Substitutions in an antibody Fv directed at a Microbacteriaceae toxin

The target was a toxin from Microbacteriaceae, possibly a single domain of it, with the sequence: MRTRWTDSADKHGIDHADTLHAIAHRRAFIAAYDPARVEGKPPADLFVGPTVDGTQMLEVLVHRYIPDAVEIFHVMELRSSTIERARKIIEQRRKEQE

The starting Fv, with its heavy chain (HC) and light chain (LC) each numbered sequentially, was: VH: QVQLQQSGAELVRPGTSVKMSCKAAGYNFNKYSTGWIKQRPGHGLEWIGDIFQGLGYTNYNEKFKVKATLTADTSSVTAYMQLSSLTSEDSAIYYCTRESSKGFDYWGQGTLVTVSA VL: DIVMTQSPSSLAMSVGQKVTLSCKSSQSLFFYHTKINFLAWYQQKPGQSPKMLVYFASNRESGVPDRFIGSGSGTDFTLTISSVQAEDLADYFCQQDFGDPSTFGAGTKLELK

Predicted structure:
Amino acid sequence: MRTRWTDSADKHGIDHADTLHAIAHRRAFIAAYDPARVEGKPPADLFVGPTVDGTQMLEVLVHRYIPDAVEIFHVMELRSSTIERARKIIEQRRKEQE
Amino acid sequence: QVQLQQSGAELVRPGTSVKMSCKAAGYNFNKYSTGWIKQRPGHGLEWIGDIFQGLGYTNYNEKFKVKATLTADTSSVTAYMQLSSLTSEDSAIYYCTRESSKGFDYWGQGTLVTVSA
Amino acid sequence: DIVMTQSPSSLAMSVGQKVTLSCKSSQSLFFYHTKINFLAWYQQKPGQSPKMLVYFASNRESGVPDRFIGSGSGTDFTLTISSVQAEDLADYFCQQDFGDPSTFGAGTKLELK
């Protein structure tokens, strides 16, 4: 897997190692969390997972490109707004599978 | 202090369902996952699944995906597991755990389930 | 699934002796990006819930005596009790959190002579 980091991924000062740990040991994953708004980019996927020492829960937004590239463009401590939006998406998808 | 208090022992008949609880205290419930572990003599410890209760997001061991249903109620600070279509193979002690980046750092006292005709 | 193999299945020791418990995984538990091995050790005393002793292969959990020493990397891990005490009578389990699902070894029962 090839990983790219945009300038926006570094905006909140989260170490790349903590970001990769959060992805690998995620507590939640929401594919297509944000729809594709820019031609040529896939939908944004959300990972929610802890830092290495477990002191922070992170939200991580990525674009996944076939076959094996990942562009990480947003990483910060998990916000209440992200929790609320993610919860709604999870619940709506659960209902659609009934 | 971190505490996980599980509901009491269950004696149930085959083919029924049981729902057990795990009440948490002493930590931010919504920032951790609650894991569930099965223990039987001769079968060791088996991870059933977990729930990240802040999001209601569940992950299941495929072996248990049909058997177990994990839920949580953030207002009562309680995680739940329901076991369906019970058989003698489901007789075990079931633990809830707090999952952290380290692993399963705190454990409830266990709920004994006995499935008997 | 990642298979965790513990040895021996049981052993009996005298107080003060050194014991070494083995745990081997069917796949490497080493995460290249963080240099962490996702292996933990748990102690379960009779009639009690498991308790974490060691995380990330070698980090002792808070409140765990210094005699408990985790080591190893990749596929081969050990838990050493440098001087066994009477209260160390328990089952010991290793657990991996590298793969999905998380899995445990079958355990090692430690008995005191």

Nothing was measured experimentally; all structures and effects on binding were computational predictions.

Trial 1. Per the model, LC F38Y probably enhanced recognition of the target. The phenylalanine in CDR-L1 had rested against target H21 and H25. Tyrosine kept both contacts and added a hydrogen bond to H21, suggesting that a hydroxyl-bearing ring suited these histidines, which offer both flat surfaces and polar nitrogens. The gain came even though HC K31 lost its salt bridge with target E77 and LC T34 lost contact with target A17. The variant became the current lead.

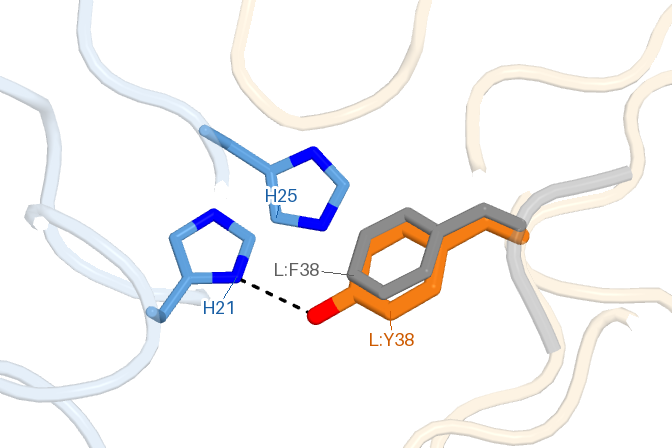
LC F38Y beside target H21 and H25, with the old side chain gray, the new one orange and target residues blue. Only one of the repeated predictions is pictured each time, with dashes for its possible hydrogen bonds; a bond that most other predictions lack is treated as absent in the text.

Trial 2. As a variant of the current lead, LC Y38A was predicted to be a much weaker binder. Alanine removed both the ring that lay against target H21 and H25 and the hydroxyl available to H21, and the complex could no longer be modelled with confidence. A methyl group was presumably too small to reach across to the histidines. Tyrosine was retained.

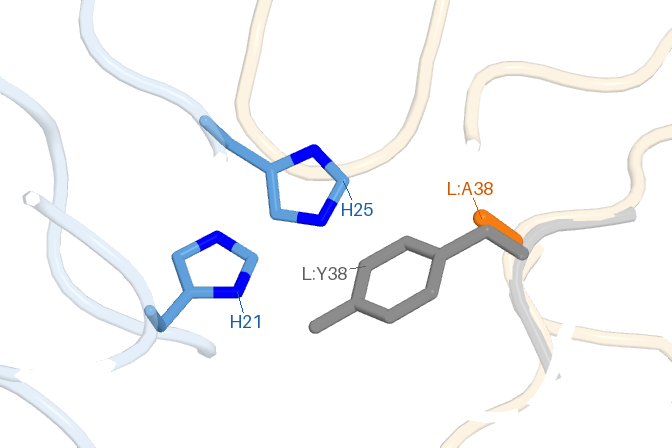
LC Y38A, laid onto the earlier design's pose, with target H21 and H25.

Trial 3. Predicted binding of the HC S33D variant showed a large loss relative to the current lead. The serine in CDR-H1 had only grazed target R27, and no reliable binding arrangement emerged with aspartate. An acid near an arginine might seem favorable, but it may have cost more to bury than it could recover through ion pairing. The contacts did not settle the cause, and serine stayed.

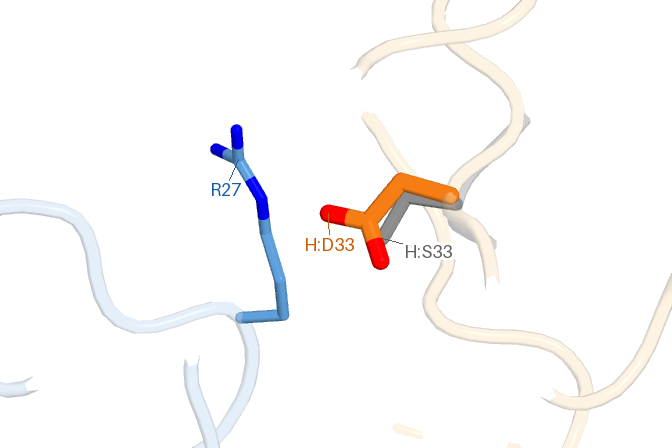
HC S33D shown with target R27.

Trial 4. According to the model, HC F52W probably impaired recognition severely. The CDR-H2 phenylalanine had nestled against target R27, V48 and M57, a largely nonpolar surface if the arginine's aliphatic stem is included. With tryptophan, the placement of the Fv became uncertain. Since both residues are aromatic, the larger indole may simply have overfilled the site. The substitution was discarded.

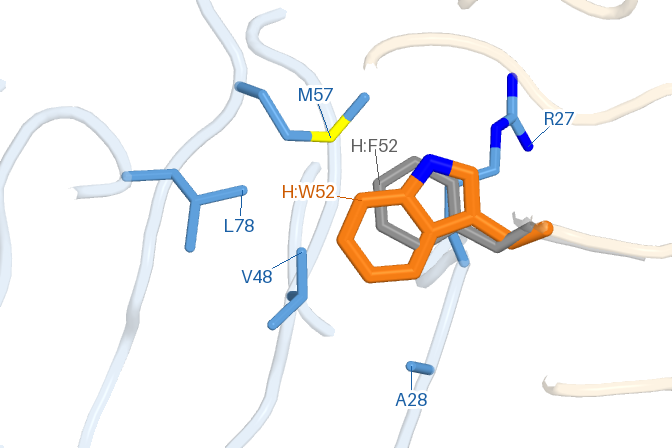
HC F52W among target R27, A28, V48, M57 and L78.

Trial 5. LC D97E was predicted to bind about as effectively as the current lead. This CDR-L3 residue formed a hydrogen bond to target H25 through its own backbone, both before and after the substitution. Lengthening the acidic side chain by one methylene need not disturb a main-chain interaction, which plausibly accounted for the tolerance. Aspartate was kept.

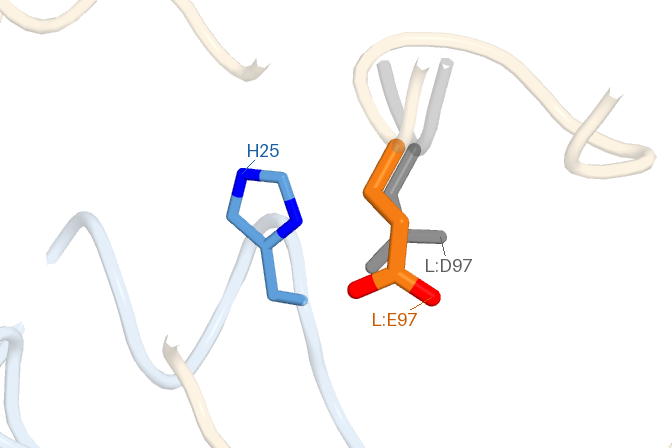
LC D97E next to target H25.

Trial 6. For HC E99R, the computed result was a large gain in binding over the current lead. The CDR-H3 glutamate had made only marginal contact with target R27, whereas arginine lay against it despite their shared positive charge. New contacts also formed between HC F52 and target L78, and between LC T34 and target V52. Arginines can associate through their flat guanidinium groups and aliphatic stems, so closer packing may have outweighed repulsion. Removing a poorly accommodated acid may also have helped. This variant became the current lead.

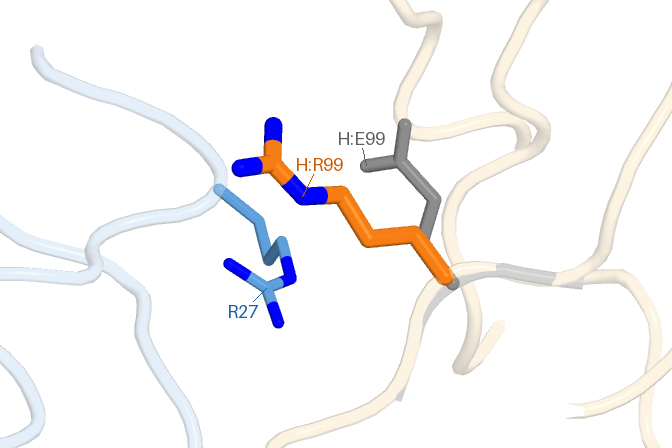
HC E99R alongside target R27.

Trial 7. Per the model, HC G56V probably left recognition intact. The CDR-H2 glycine had brushed target I90, and valine made similarly slight contact with target R94. A hydrogen bond appeared between HC N59 and the backbone of target R27, without a net benefit. The position seemed peripheral, with room for a branched side chain but little for it to engage. The current lead was unchanged.

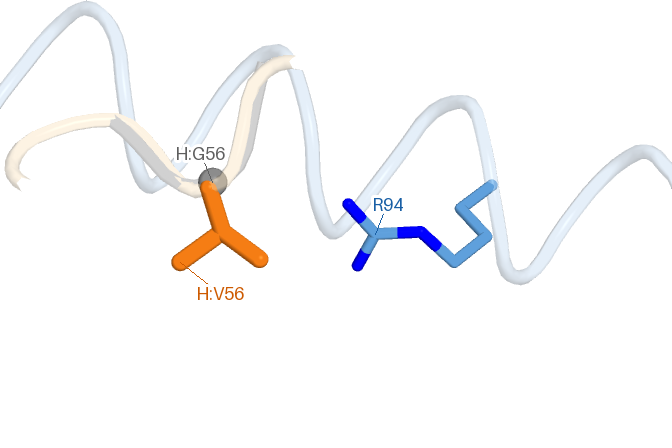
HC G56V near target R94.

Trial 8. As a variant of the current lead, LC Y38I was a weaker binder in the prediction. Isoleucine still touched target H25 but lost both the packing and the hydrogen bond that tyrosine had made with target H21. A branched aliphatic group apparently could not span the two histidines as the ring had, and the substitution was not adopted.

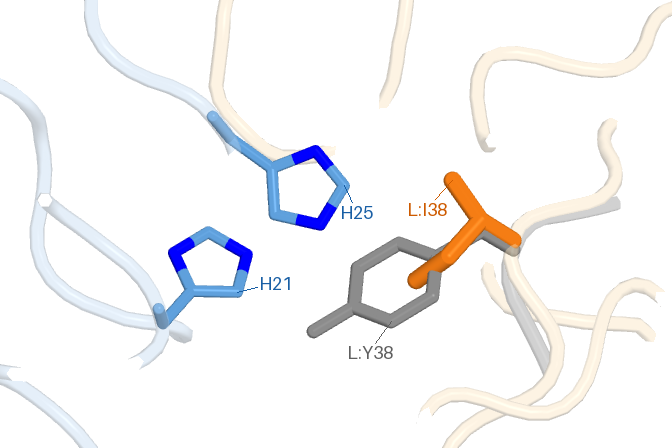
LC Y38I with target H21 and H25.

Trial 9. When binding was modelled for LC F56K, the result was a loss relative to the current lead. The CDR-L2 phenylalanine had covered target V52, a hydrophobic loop residue. Lysine instead formed a hydrogen bond to the backbone of V52, while HC F52 lost contact with target L78. A polar bond from a flexible, charged side chain was probably a poor exchange for nonpolar burial. Phenylalanine remained.

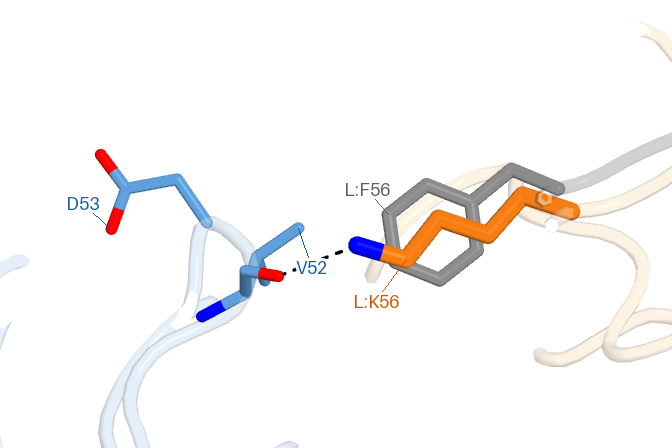
LC F56K beside target V52 and D53.

Trial 10. The model indicated that LC Y38F, a return to the starting residue, probably impaired recognition. Phenylalanine preserved the contacts with target H21 and H25 but could not form the hydrogen bond to H21. Because the residues differ only by a hydroxyl, this comparison supported a contribution from that group, now in the presence of HC R99. Tyrosine was again retained.

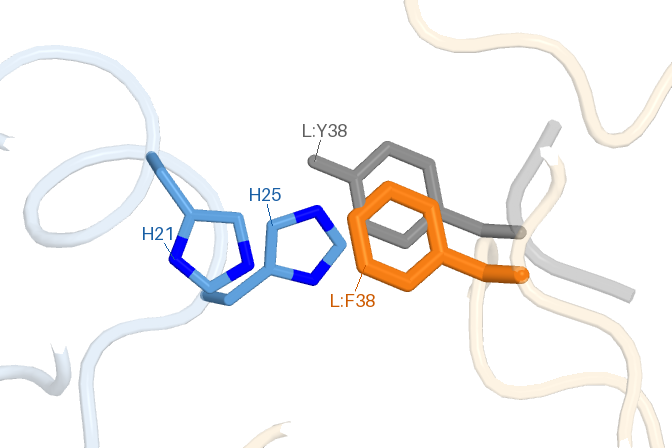
LC Y38F against target H21 and H25.

Trial 11. LC F31V was predicted to be a weaker binder than the current lead. The CDR-L1 phenylalanine had lain on target L20 and A24, a nonpolar patch on a helix, while valine made no persistent target contact. Neighboring contacts shifted: LC T34 exchanged target V52 for L20, LC D97 met target H25 more closely, HC S101 gained target H21, and HC Y57 lost its packing against target F29. These changes evidently did not compensate for the shorter reach of valine, which was rejected.

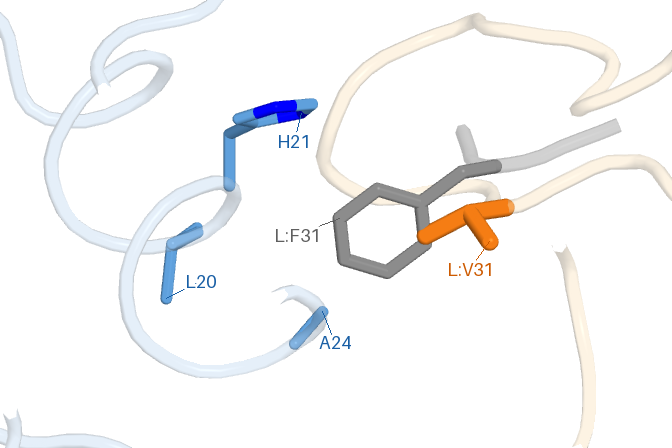
LC F31V with target L20, H21 and A24.

Trial 12. Computed binding for HC S101D showed a large loss relative to the current lead. The CDR-H3 serine had touched target P50 and formed hydrogen bonds to the backbone of target V52 and G54. Aspartate kept only the P50 contact. HC L55 gained target V48, but HC F52, HC R99 and LC T34 lost their packing against target L78, R27 and V52, respectively. A carboxylate cannot donate hydrogen bonds as a hydroxyl does, and its charge may have been unwelcome in a target loop containing D53. Serine was kept.

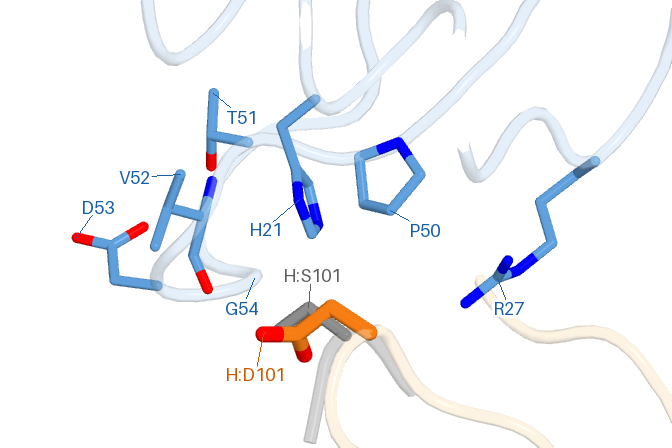
HC S101D among target H21, R27, P50, T51, V52, D53 and G54.

Trial 13. Per the model, LC F31P probably impaired recognition. Like valine, proline failed to maintain the phenylalanine's contacts with target L20 and A24. Again LC T34 moved from target V52 to L20, and LC D97 drew against target H25. The similar response to two small residues pointed more to lost reach than to proline's backbone constraint. The current lead stood.

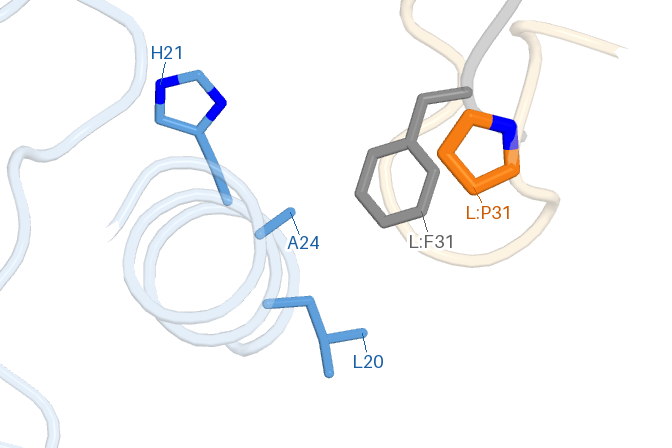
LC F31P with target L20, H21 and A24.

Trial 14. As a variant of the current lead, LC I36W was predicted to be a roughly equal binder. The CDR-L1 isoleucine had pressed against target V52, which the bulkier tryptophan only skimmed. HC S101 gave up its contact with target P50 and its bonds to the backbone of V52 and G54, forming a hydrogen bond to target H21 instead. That new bond may have compensated, although the contacts did not fully explain the parity. Isoleucine stayed.

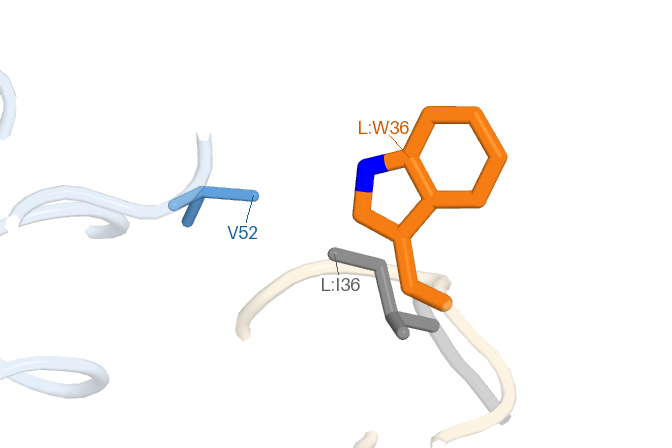
LC I36W near target V52.

Trial 15. For LC Y38V, modelled binding fell far below that of the current lead. Valine retained contact with target H25 but lost both of tyrosine's interactions with target H21, and a new bond from HC N59 to the backbone of target R27 did not rescue it. Isoleucine had touched the same histidine with a smaller penalty, suggesting that side-chain volume also mattered. Valine was not carried forward.

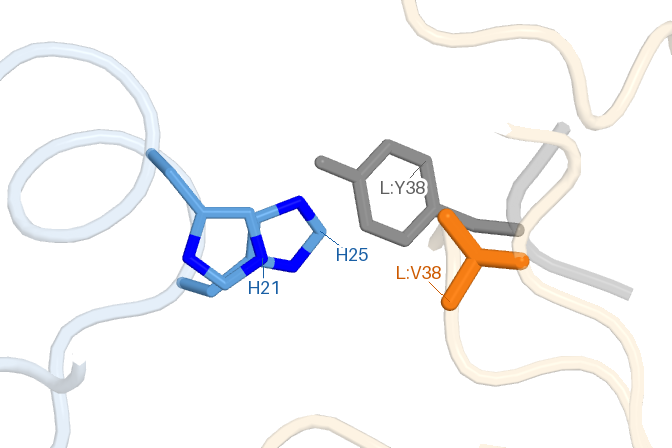
LC Y38V beside target H21 and H25.

Trial 16. According to the model, HC L55P probably left recognition intact. The CDR-H2 leucine had contacted target I83 and A86 on a helix. Proline reached only A86, while HC F52 gained contact with target A28. Either the I83 contact contributed little or the new packing offset its loss. With no predicted advantage to proline, leucine was retained.

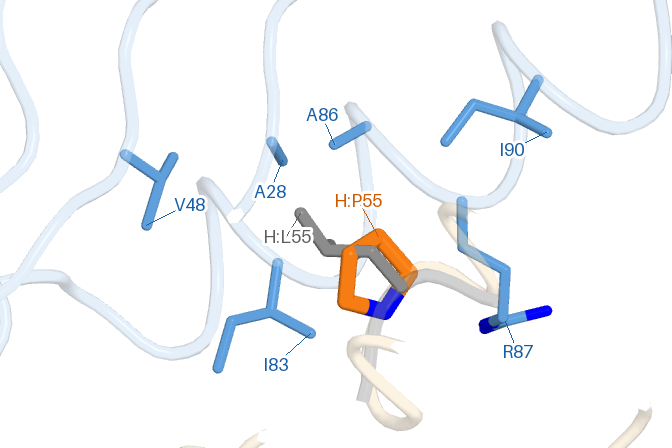
HC L55P among target A28, V48, I83, A86, R87 and I90.

Trial 17. HC G54A was predicted to be a stronger binder than the current lead. Glycine and alanine at this CDR-H2 position both formed a hydrogen bond to target R87 through their own backbone, so the contacts did not explain the gain. The added methyl may have restricted the loop in a conformation suited to that bond. The substitution was adopted.

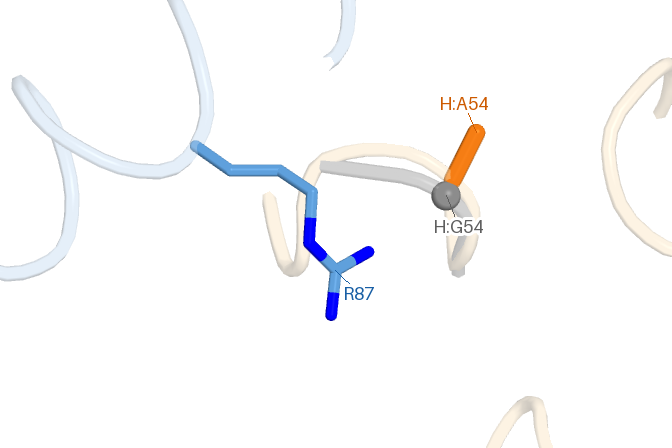
HC G54A next to target R87.

The best design overall carried LC F38Y + HC E99R + HC G54A. It was predicted to bind far better than the starting Fv, with a confidently modelled interface in which the salt bridge between HC K31 and target E77 was again present. Its sequence was: VH: QVQLQQSGAELVRPGTSVKMSCKAAGYNFNKYSTGWIKQRPGHGLEWIGDIFQALGYTNYNEKFKVKATLTADTSSVTAYMQLSSLTSEDSAIYYCTRRSSKGFDYWGQGTLVTVSA VL: DIVMTQSPSSLAMSVGQKVTLSCKSSQSLFFYHTKINYLAWYQQKPGQSPKMLVYFASNRESGVPDRFIGSGSGTDFTLTISSVQAEDLADYFCQQDFGDPSTFGAGTKLELK

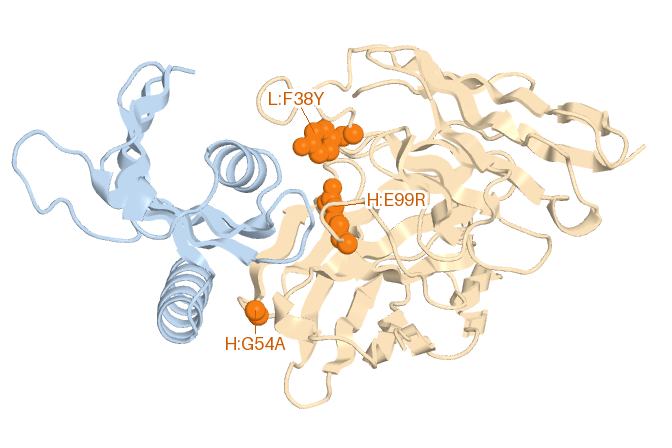
The final complex, with the target pale blue, the binder pale orange and side chains that differ from the start as orange spheres.

For this target, the predictions favored aromatic side chains at several main contact points. LC position 38 did best with tyrosine, spanning target H21 and H25 and hydrogen bonding to H21. Phenylalanine was preferred at LC 31 over the target's L20 and A24 patch, at LC 56 over target V52, and at HC 52 against target R27, V48, M57 and L78. HC Y57 also made broad contact with target R27, A28, F29 and I90, although it was never varied. Elsewhere, the predictions favored arginine at HC 99 against target R27, a small neutral serine at HC 101 beside the target's P50 to G54 loop, and alanine at HC 54 near target R87. HC 55, HC 56, LC 36 and LC 97 each tolerated the one alternative tried, without benefit.

The predictions argued against shrinking LC 31 or LC 38, enlarging HC 52 to tryptophan, placing lysine at LC 56, or using acidic residues at HC 33, 99 or 101. Around target R27 in particular, fit appeared to be a better guide than opposite charge.